Single and paired replacements in a nanobody against a DUF1257 domain-containing protein

The target is a DUF1257 domain-containing protein from Cyanobacteriota.

Target sequence: MSHFSTLRTKVTDAAILTSALNDLGISVQTDADVRGYNGQQIRADIVAVLEGEYDLGWSQNADGSFDLIADLWGVAKRHNQTELINSINQKYAINKTLSEVKRTGLNNANVSLVLQ

Starting nanobody, numbered sequentially along the chain: QVQLVESGGGLVQAGDSLRLSCAASGRTLSRYTMAWFRQAPGKEREFVAAIKWSDGSTYYADSVRGRFTISKDNAKNTVNLRMNSLKSEDTAIYYCAAVWGTDPDYLSLPSVYQYWGQGTQVTVSS

Folding the sequences together gives this model.
């Protein structure tokens, strides 16, 4: 029986998720194993390497969304998992909004891709 | 996890051509978009060009379109930037960068890139 849970998330951009984790001071690995109960591991696209013996992972679905993959009982031993996940989601949303503003050139964020 | 090493920088005269190369190691590039950025003294890092490894799609900043060409070499695991008709305004440190899993509309933003090289200096004298 796997102790890993899989939860659908609103994350759709791996690079913005990585930036959010970095901004929170969380170590990030890509295409790496998520640590779980009793040394169990599962591969994920993005791994937040946490203090302790448990990690958070995200893997992309065919539709572009990401699922969170983690042994959440294990994560909860050292972290408030709800607060941690909420902080990550909030920072992701902030960073995605900032990227959208810079892409559209609103206010002092004048960055545009070349038009054909 | 991915290491990027730039080469080919140097001192040239305005109007000259120069070719930069970026060697990648550590894993396959198949899901990556590779890019060149540059940073002149006292300025922020700016996007130059990008190429998506899987289908070869290319993206260029307006300031270099028509003068610079980004390309890839699958066998050598390298990305190249051919710079023609160089101007003094092209003087900068040029950085290779890599990203996966991002919206192409964000490719001009340095903050989305997951890996960076150390950079190579290009100096264009007038």
């Amino acid at each position: 029986m796997s102790h890993f849970s899989t939860l659908r998330t609103k994350v759709t951009d791996a690079a913005i998720l990585t930036s959010a984790l970095n901004d929170l001071g969380i170590s990030v690995q890509t295409d790496a194993d998520v640590r779980g109960y009793n040394g169990q591991q599962i591969r994920a696209d993005i791994v937040a390497v946490l203090e302790g013996e448990y990690d958070l992972g995200w893997s992309q679905n065919a539709d572009g969304s990401f699922d969170l993959i983690a042994d959440l009982w294990g994560v909860a031993k050292r972290h408030n998992q709800t607060e941690l996940i909420n902080s990550i989601n909030q920072k992701y949303a902030i960073n995605k909004t900032l990227s959208e503003v810079k892409r559209t050139g609103l206010n002092n964020a004048n960055v545009s891709l070349v038009l054909q | 996890q991915v290491q990027l090493v730039e080469s080919g920088g140097g001192l040239v005269q305005a109007g000259d051509s120069l070719r930069l190369s970026c060697a990648a190691s550590g894993r396959t590039l198949s899901r990556y978009t590779m890019a060149w950025f540059r940073q002149a003294p006292g300025k922020e890092r700016e996007f130059v060009a990008a190429i998506k490894w899987s289908d070869g799609s290319t993206y260029y900043a307006d300031s270099v379109r028509g003068r610079f060409t980004i390309s890839k070499d699958n066998a050598k695991n390298t990305v190249n930037l051919r710079m023609n008709s160089l101007k003094s305004e092209d003087t900068a440190i040029y950085y290779c960068a890599a990203v996966w899993g991002t919206d192409p509309d964000y490719l001009s933003l340095p903050s989305v890139y997951q890996y960076w090289g150390q950079g190579t200096q290009v100096t264009v004298s007038s």

All structures and effects on binding described here are computed, and none has been measured.

Trial 1. R31Y replaces a CDR1 arginine that forms a salt bridge with D45, on a target strand. Predicted affinity decreases sharply, and the starting design remains the baseline. The variant cannot be placed on the target with confidence. Tyrosine has no positive charge to offer the aspartate, so the missing ion pair is a plausible cause.

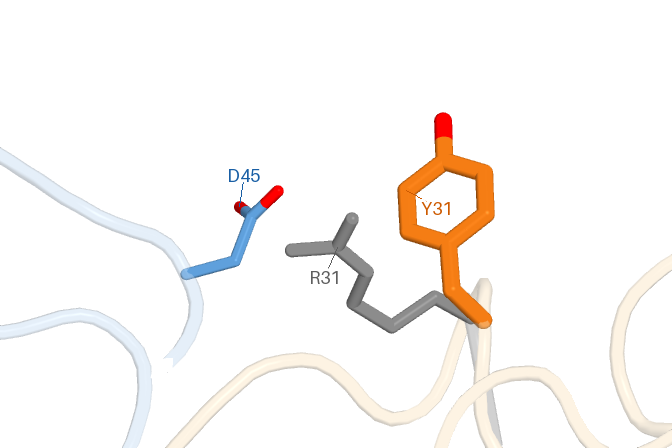
R31Y near target D45, overlaid on the baseline pose, with the old side chain gray, the new one orange and target residues blue. Throughout, dashed lines are the polar contacts of just the one model drawn; the text counts only contacts that most of the models share.

Trial 2. Y106F removes the hydroxyl from a CDR3 tyrosine that lies against target D13, I16, S99, E100 and R103 and hydrogen-bonds to E100. The modelled interaction gets weaker. The nanobody shifts, F106 retains only target I16 and S99, and binder D103 loses its backbone hydrogen bond to target D13. The hydroxyl probably holds the ring in place among these largely polar neighbours.

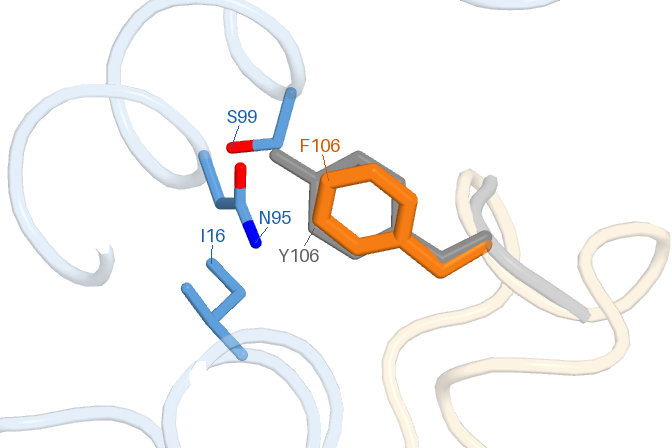
Y106F with target I16, N95 and S99, the baseline nanobody overlaid on the new pose.

Trial 3. G101N/Y106I changes that same tyrosine along with a CDR3 glycine whose backbone hydrogen-bonds to the backbone of target A14. The pair comes out far behind in the prediction. No reliable pose emerges, and the two effects cannot be separated, although isoleucine lacks both the ring and the hydroxyl that the previous trial suggests is useful.

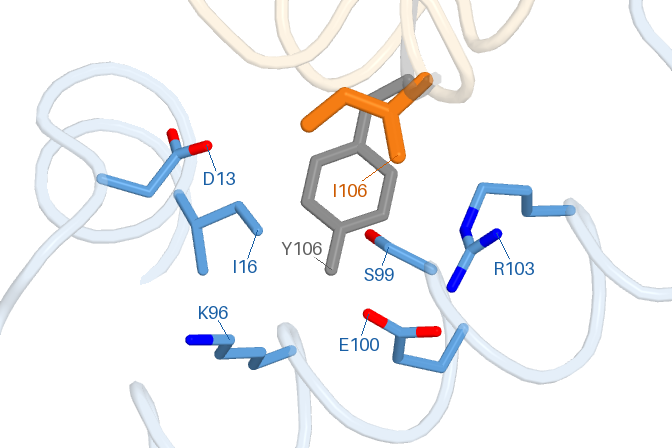
Y106I overlaid on the baseline pose, with target D13, I16, K96, S99, E100 and R103.

Trial 4. S111F enlarges a CDR3 serine that only grazes target S19. Predicted affinity increases, and the variant becomes the baseline. F111 rests against target S19, L98 and S99, spanning two helices, while binder T102 gains contact with target A15. The ring likely covers surface that serine is too small to reach, including the nonpolar side chain of L98.

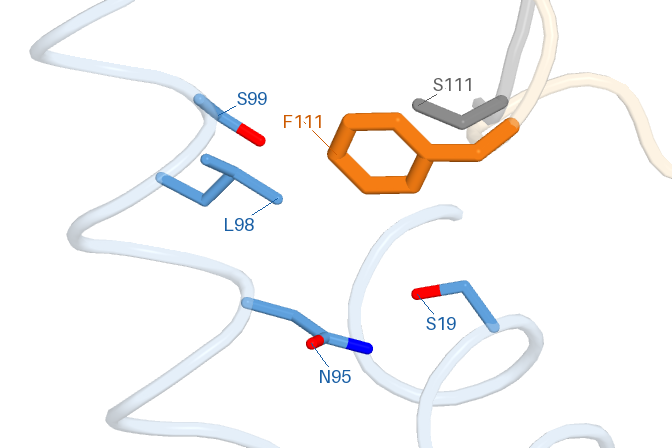
S111F with target S19, N95, L98 and S99.

Trial 5. T102D puts a negative charge in place of a CDR3 threonine that hydrogen-bonds to target D13 and touches A15. This variant falls behind the baseline in the prediction. D102 has no lasting contact, the pose moves, and the salt bridges from binder R27 and R31 to target D31 and D45 disappear. Aspartate cannot normally donate a side-chain hydrogen bond and is probably repelled by D13.

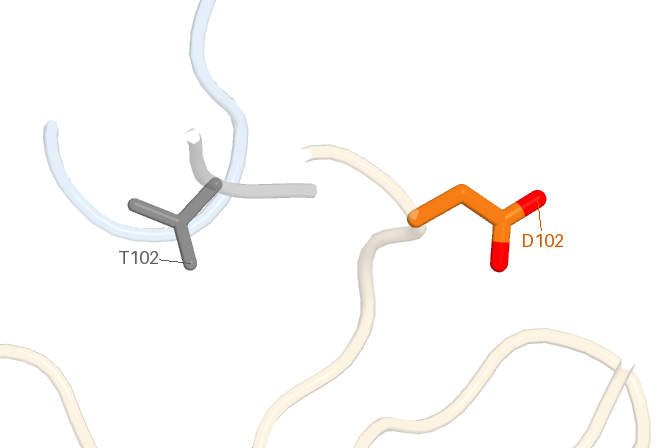
T102D, with the baseline nanobody overlaid on the new pose and no target residue near enough to draw.

Trial 6. G101V adds a branched side chain to the glycine that pairs with the backbone of target A14. The result is a weaker modelled interaction. V101 merely brushes target D13, A14 and A15, the backbone hydrogen bond is gone, and binder W100 loses contact with target F66. Branching so close to the main chain may prevent the loop from approaching A14 closely.

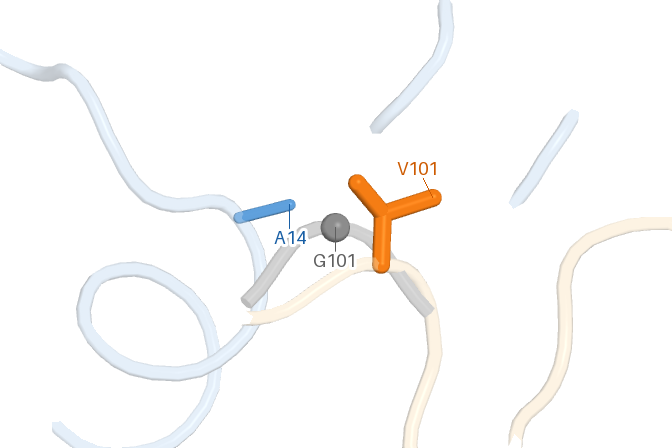
G101V beside target A14.

Trial 7. R31H/G101A alters both the arginine that pairs with target D45 and the glycine that bonds to target A14. Predicted affinity decreases steeply, and the complex has no dependable pose. Histidine is shorter than arginine and mostly neutral, so a lost salt bridge would agree with trial 1, but a contribution from the alanine cannot be excluded.

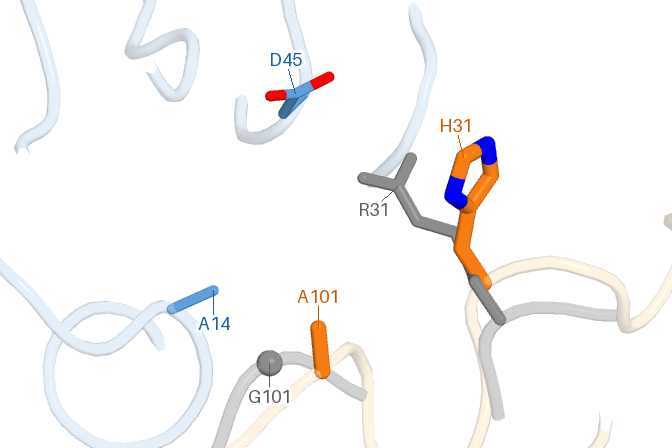
R31H/G101A with target A14 and D45.

Trial 8. Y32R replaces a CDR1 tyrosine in marginal contact with target T30. The modelled interaction gets much weaker. R32 finds no steady partner, and binder R27 now lies near the like-charged target R43. These changes hardly account for so large an effect. The tyrosine may help support the binding loops, or a further positive charge beside binder R31 may be unfavourable.

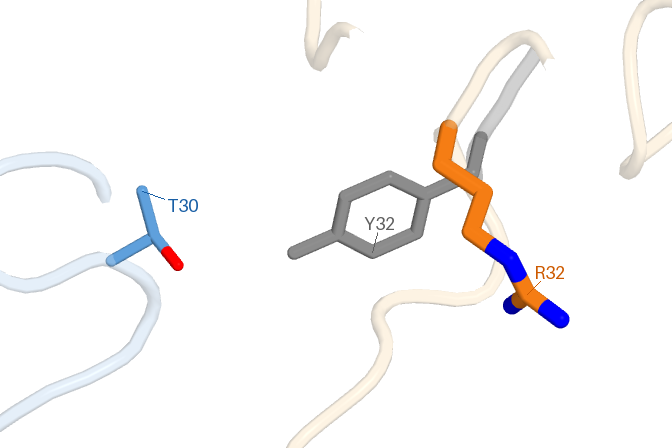
Y32R near target T30.

Trial 9. Y106F/L109H changes two CDR3 residues facing the same target helix. In this baseline the tyrosine touches target I16, K96, S99, E100 and R103 and hydrogen-bonds to E100, while the leucine lies on S99 and K102. The prediction puts the pair well behind. The pose shifts and the bond to E100 is lost, although H109 bonds to the backbone of target S99 and binder D103 gains a salt bridge with target R103. These polar gains apparently do not compensate. Y106F was already unfavourable alone, so the histidine's share is uncertain.

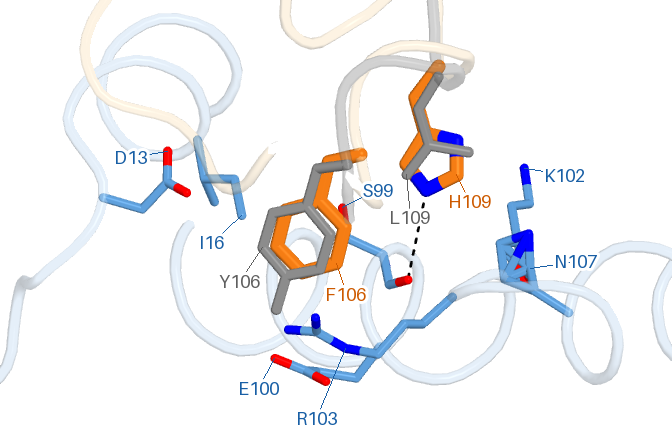
Y106F/L109H with target D13, I16, S99, E100, K102, R103 and N107.

Trial 10. G101M/Q114L replaces the glycine bonded to target A14 and a CDR3 glutamine that rests on target T18. The modelled interaction gets stronger, and both replacements pass into the baseline. M101 keeps the backbone bond and packs against target A14, D45, Q60 and F66. Binder W100 gives up A14 and F66, instead touching target D31 and forming a backbone hydrogen bond with A15. L114 only skims target T18, N22 and T30. Methionine, flexible and unbranched, may reach this partly nonpolar patch without the crowding inferred for valine, but neither replacement is tested alone.

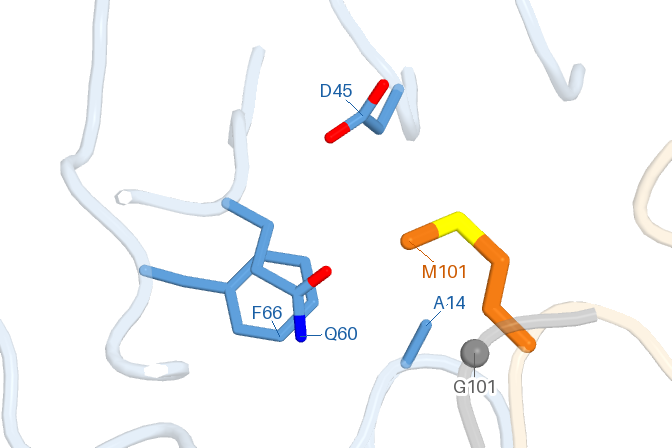
G101M with target A14, D45, Q60 and F66.

Trial 11. T102N exchanges the threonine that bonds to target D13 and touches A15 for a neutral amide. A large decrease in predicted affinity follows, with no trustworthy pose. Since asparagine and aspartate both fare poorly, charge cannot be the whole explanation. The site seems to suit threonine's particular shape, with a short reach to its hydroxyl and a methyl group available for packing.

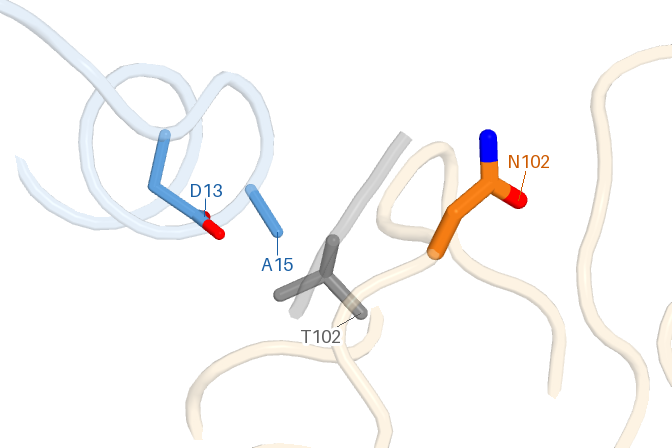
T102N overlaid on the baseline pose, with target D13 and A15.

Trial 12. S57T adds a methyl group to a CDR2 serine that has no consistent contact with the target. Predicted affinity is essentially unchanged, and the baseline keeps serine. T57 likewise stays clear of the target, which is presumably why this conservative change matters so little.

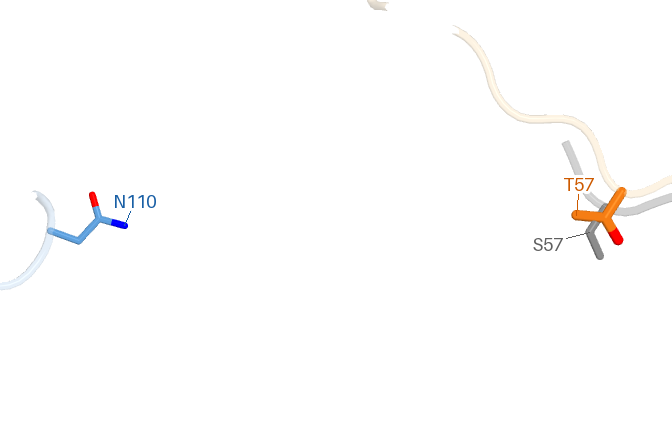
S57T with target N110.

Trial 13. M101Y substitutes an aromatic ring for the methionine that bonds to the backbone of target A14 and packs against A14, D45, Q60 and F66. Tyrosine comes out behind in the prediction. It still touches A14, but its backbone bond moves to target A15 and the other packing contacts vanish. Binder W100 also loses a hydrogen bond to the backbone of target D45. A rigid ring probably cannot follow the path that methionine takes.

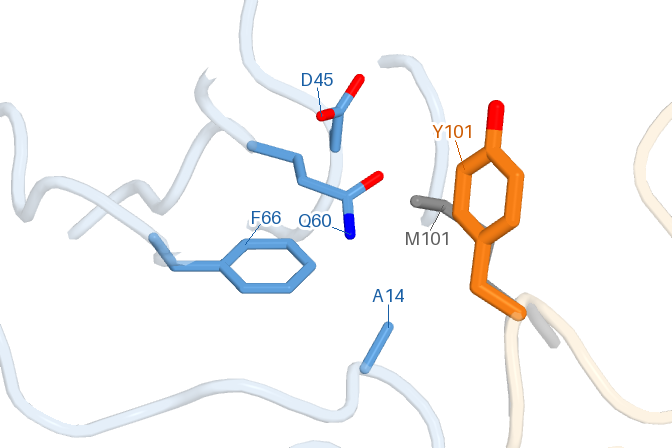
M101Y with target A14, D45, Q60 and F66.

Trial 14. L109D places a carboxylate where leucine lies against target S99 and K102. The modelled interaction becomes far weaker. D109 does form a salt bridge with K102 and a hydrogen bond with S99, but binder Y106 loses a hydrogen bond to target K96, and binder F111 loses contact with target N95 and S99. The new polar pairs probably fail to repay the cost of stripping water from aspartate and disturbing the nearby rings. As in trial 9, an added polar contact here is no guarantee of improvement.

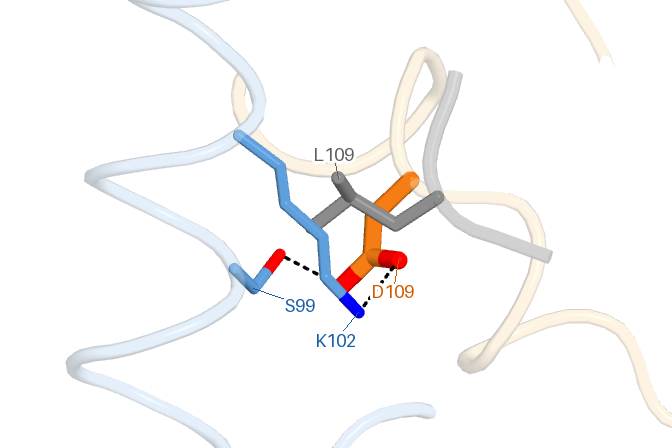
L109D with target S99 and K102.

Trial 15. V112I lengthens by one carbon a CDR3 valine that lightly touches target A15, I16 and T18. The variant comes out ahead in the prediction and is adopted as the baseline. I112 now packs against target A15. The extra carbon likely closes a small gap while preserving the branched, nonpolar character of the position.

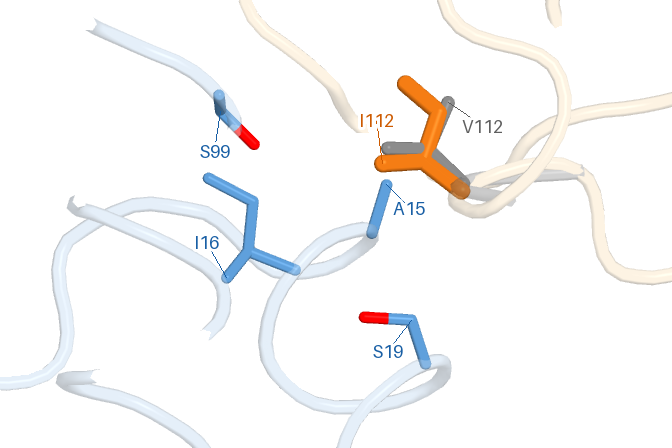
V112I with target A15, I16, S19 and S99.

Trial 16. Y32M/L114N replaces the CDR1 tyrosine, which by now hydrogen-bonds to target T30, and the leucine that skims target T18, N22 and T30. Predicted affinity decreases greatly. M32 makes no sustained contact, N114 only grazes T18, and binder W100 loses its backbone bond to target A15. Together with trial 8, this suggests a need for tyrosine at position 32, though the asparagine may also contribute.

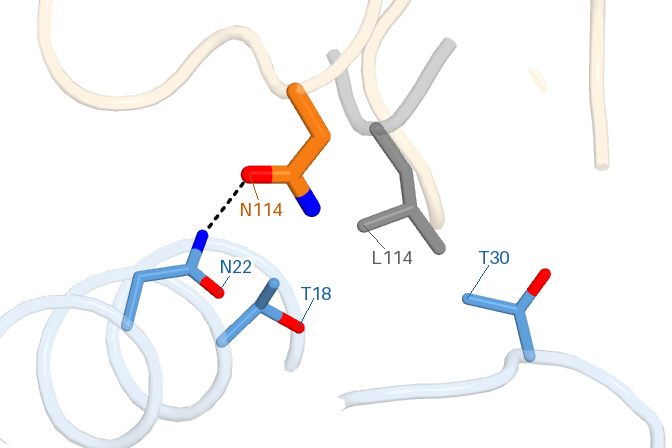
L114N with target T18, N22 and T30.

The best design overall is that of trial 15, which carries G101M/S111F/V112I/Q114L. It comes out far ahead of the starting nanobody in the prediction, and its interface is modelled with confidence.

Final sequence: QVQLVESGGGLVQAGDSLRLSCAASGRTLSRYTMAWFRQAPGKEREFVAAIKWSDGSTYYADSVRGRFTISKDNAKNTVNLRMNSLKSEDTAIYYCAAVWMTDPDYLSLPFIYLYWGQGTQVTVSS

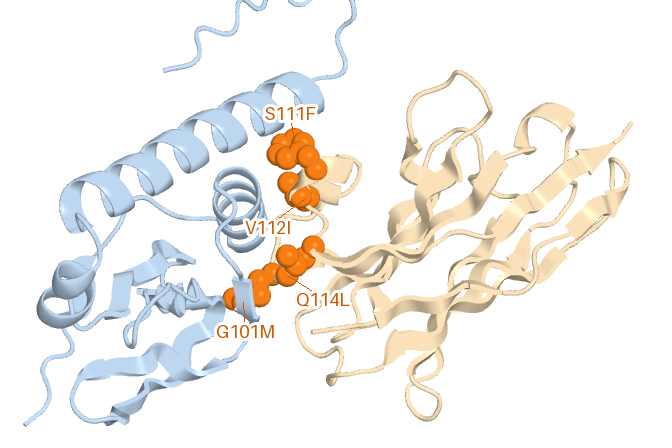
The final complex, with the target pale blue, the nanobody pale orange and the side chains that differ from the start shown as orange spheres.

Against this target, the predictions favour a CDR3 that combines well-placed hydrogen bonds with close nonpolar packing. Binder W100 and M101 pair with the backbone of target A15 and A14 and cover the neighbouring strands. Position 101 suits a long, flexible side chain, while valine and tyrosine are disfavoured. Position 102 prefers threonine, bonded to target D13, over aspartate or asparagine. Along the target helix that includes S99, the favoured binder residues are tyrosine at 106, with its hydroxyl available to target E100, leucine at 109 and an aromatic ring at 111. Isoleucine at 112 adds packing on target A15. Binder D105 pairs with target R103, though this position is never varied, and the value of leucine at 114 remains unresolved.

In CDR1, the predictions favour arginine at 31 for the acidic target residues D31 and D45, supported by the untested binder R27, and tyrosine at 32 for target T30. The changes to avoid are those that remove these polar anchors, put a negative charge beside target D13, or trade the nonpolar packing at binder position 109 for a salt bridge.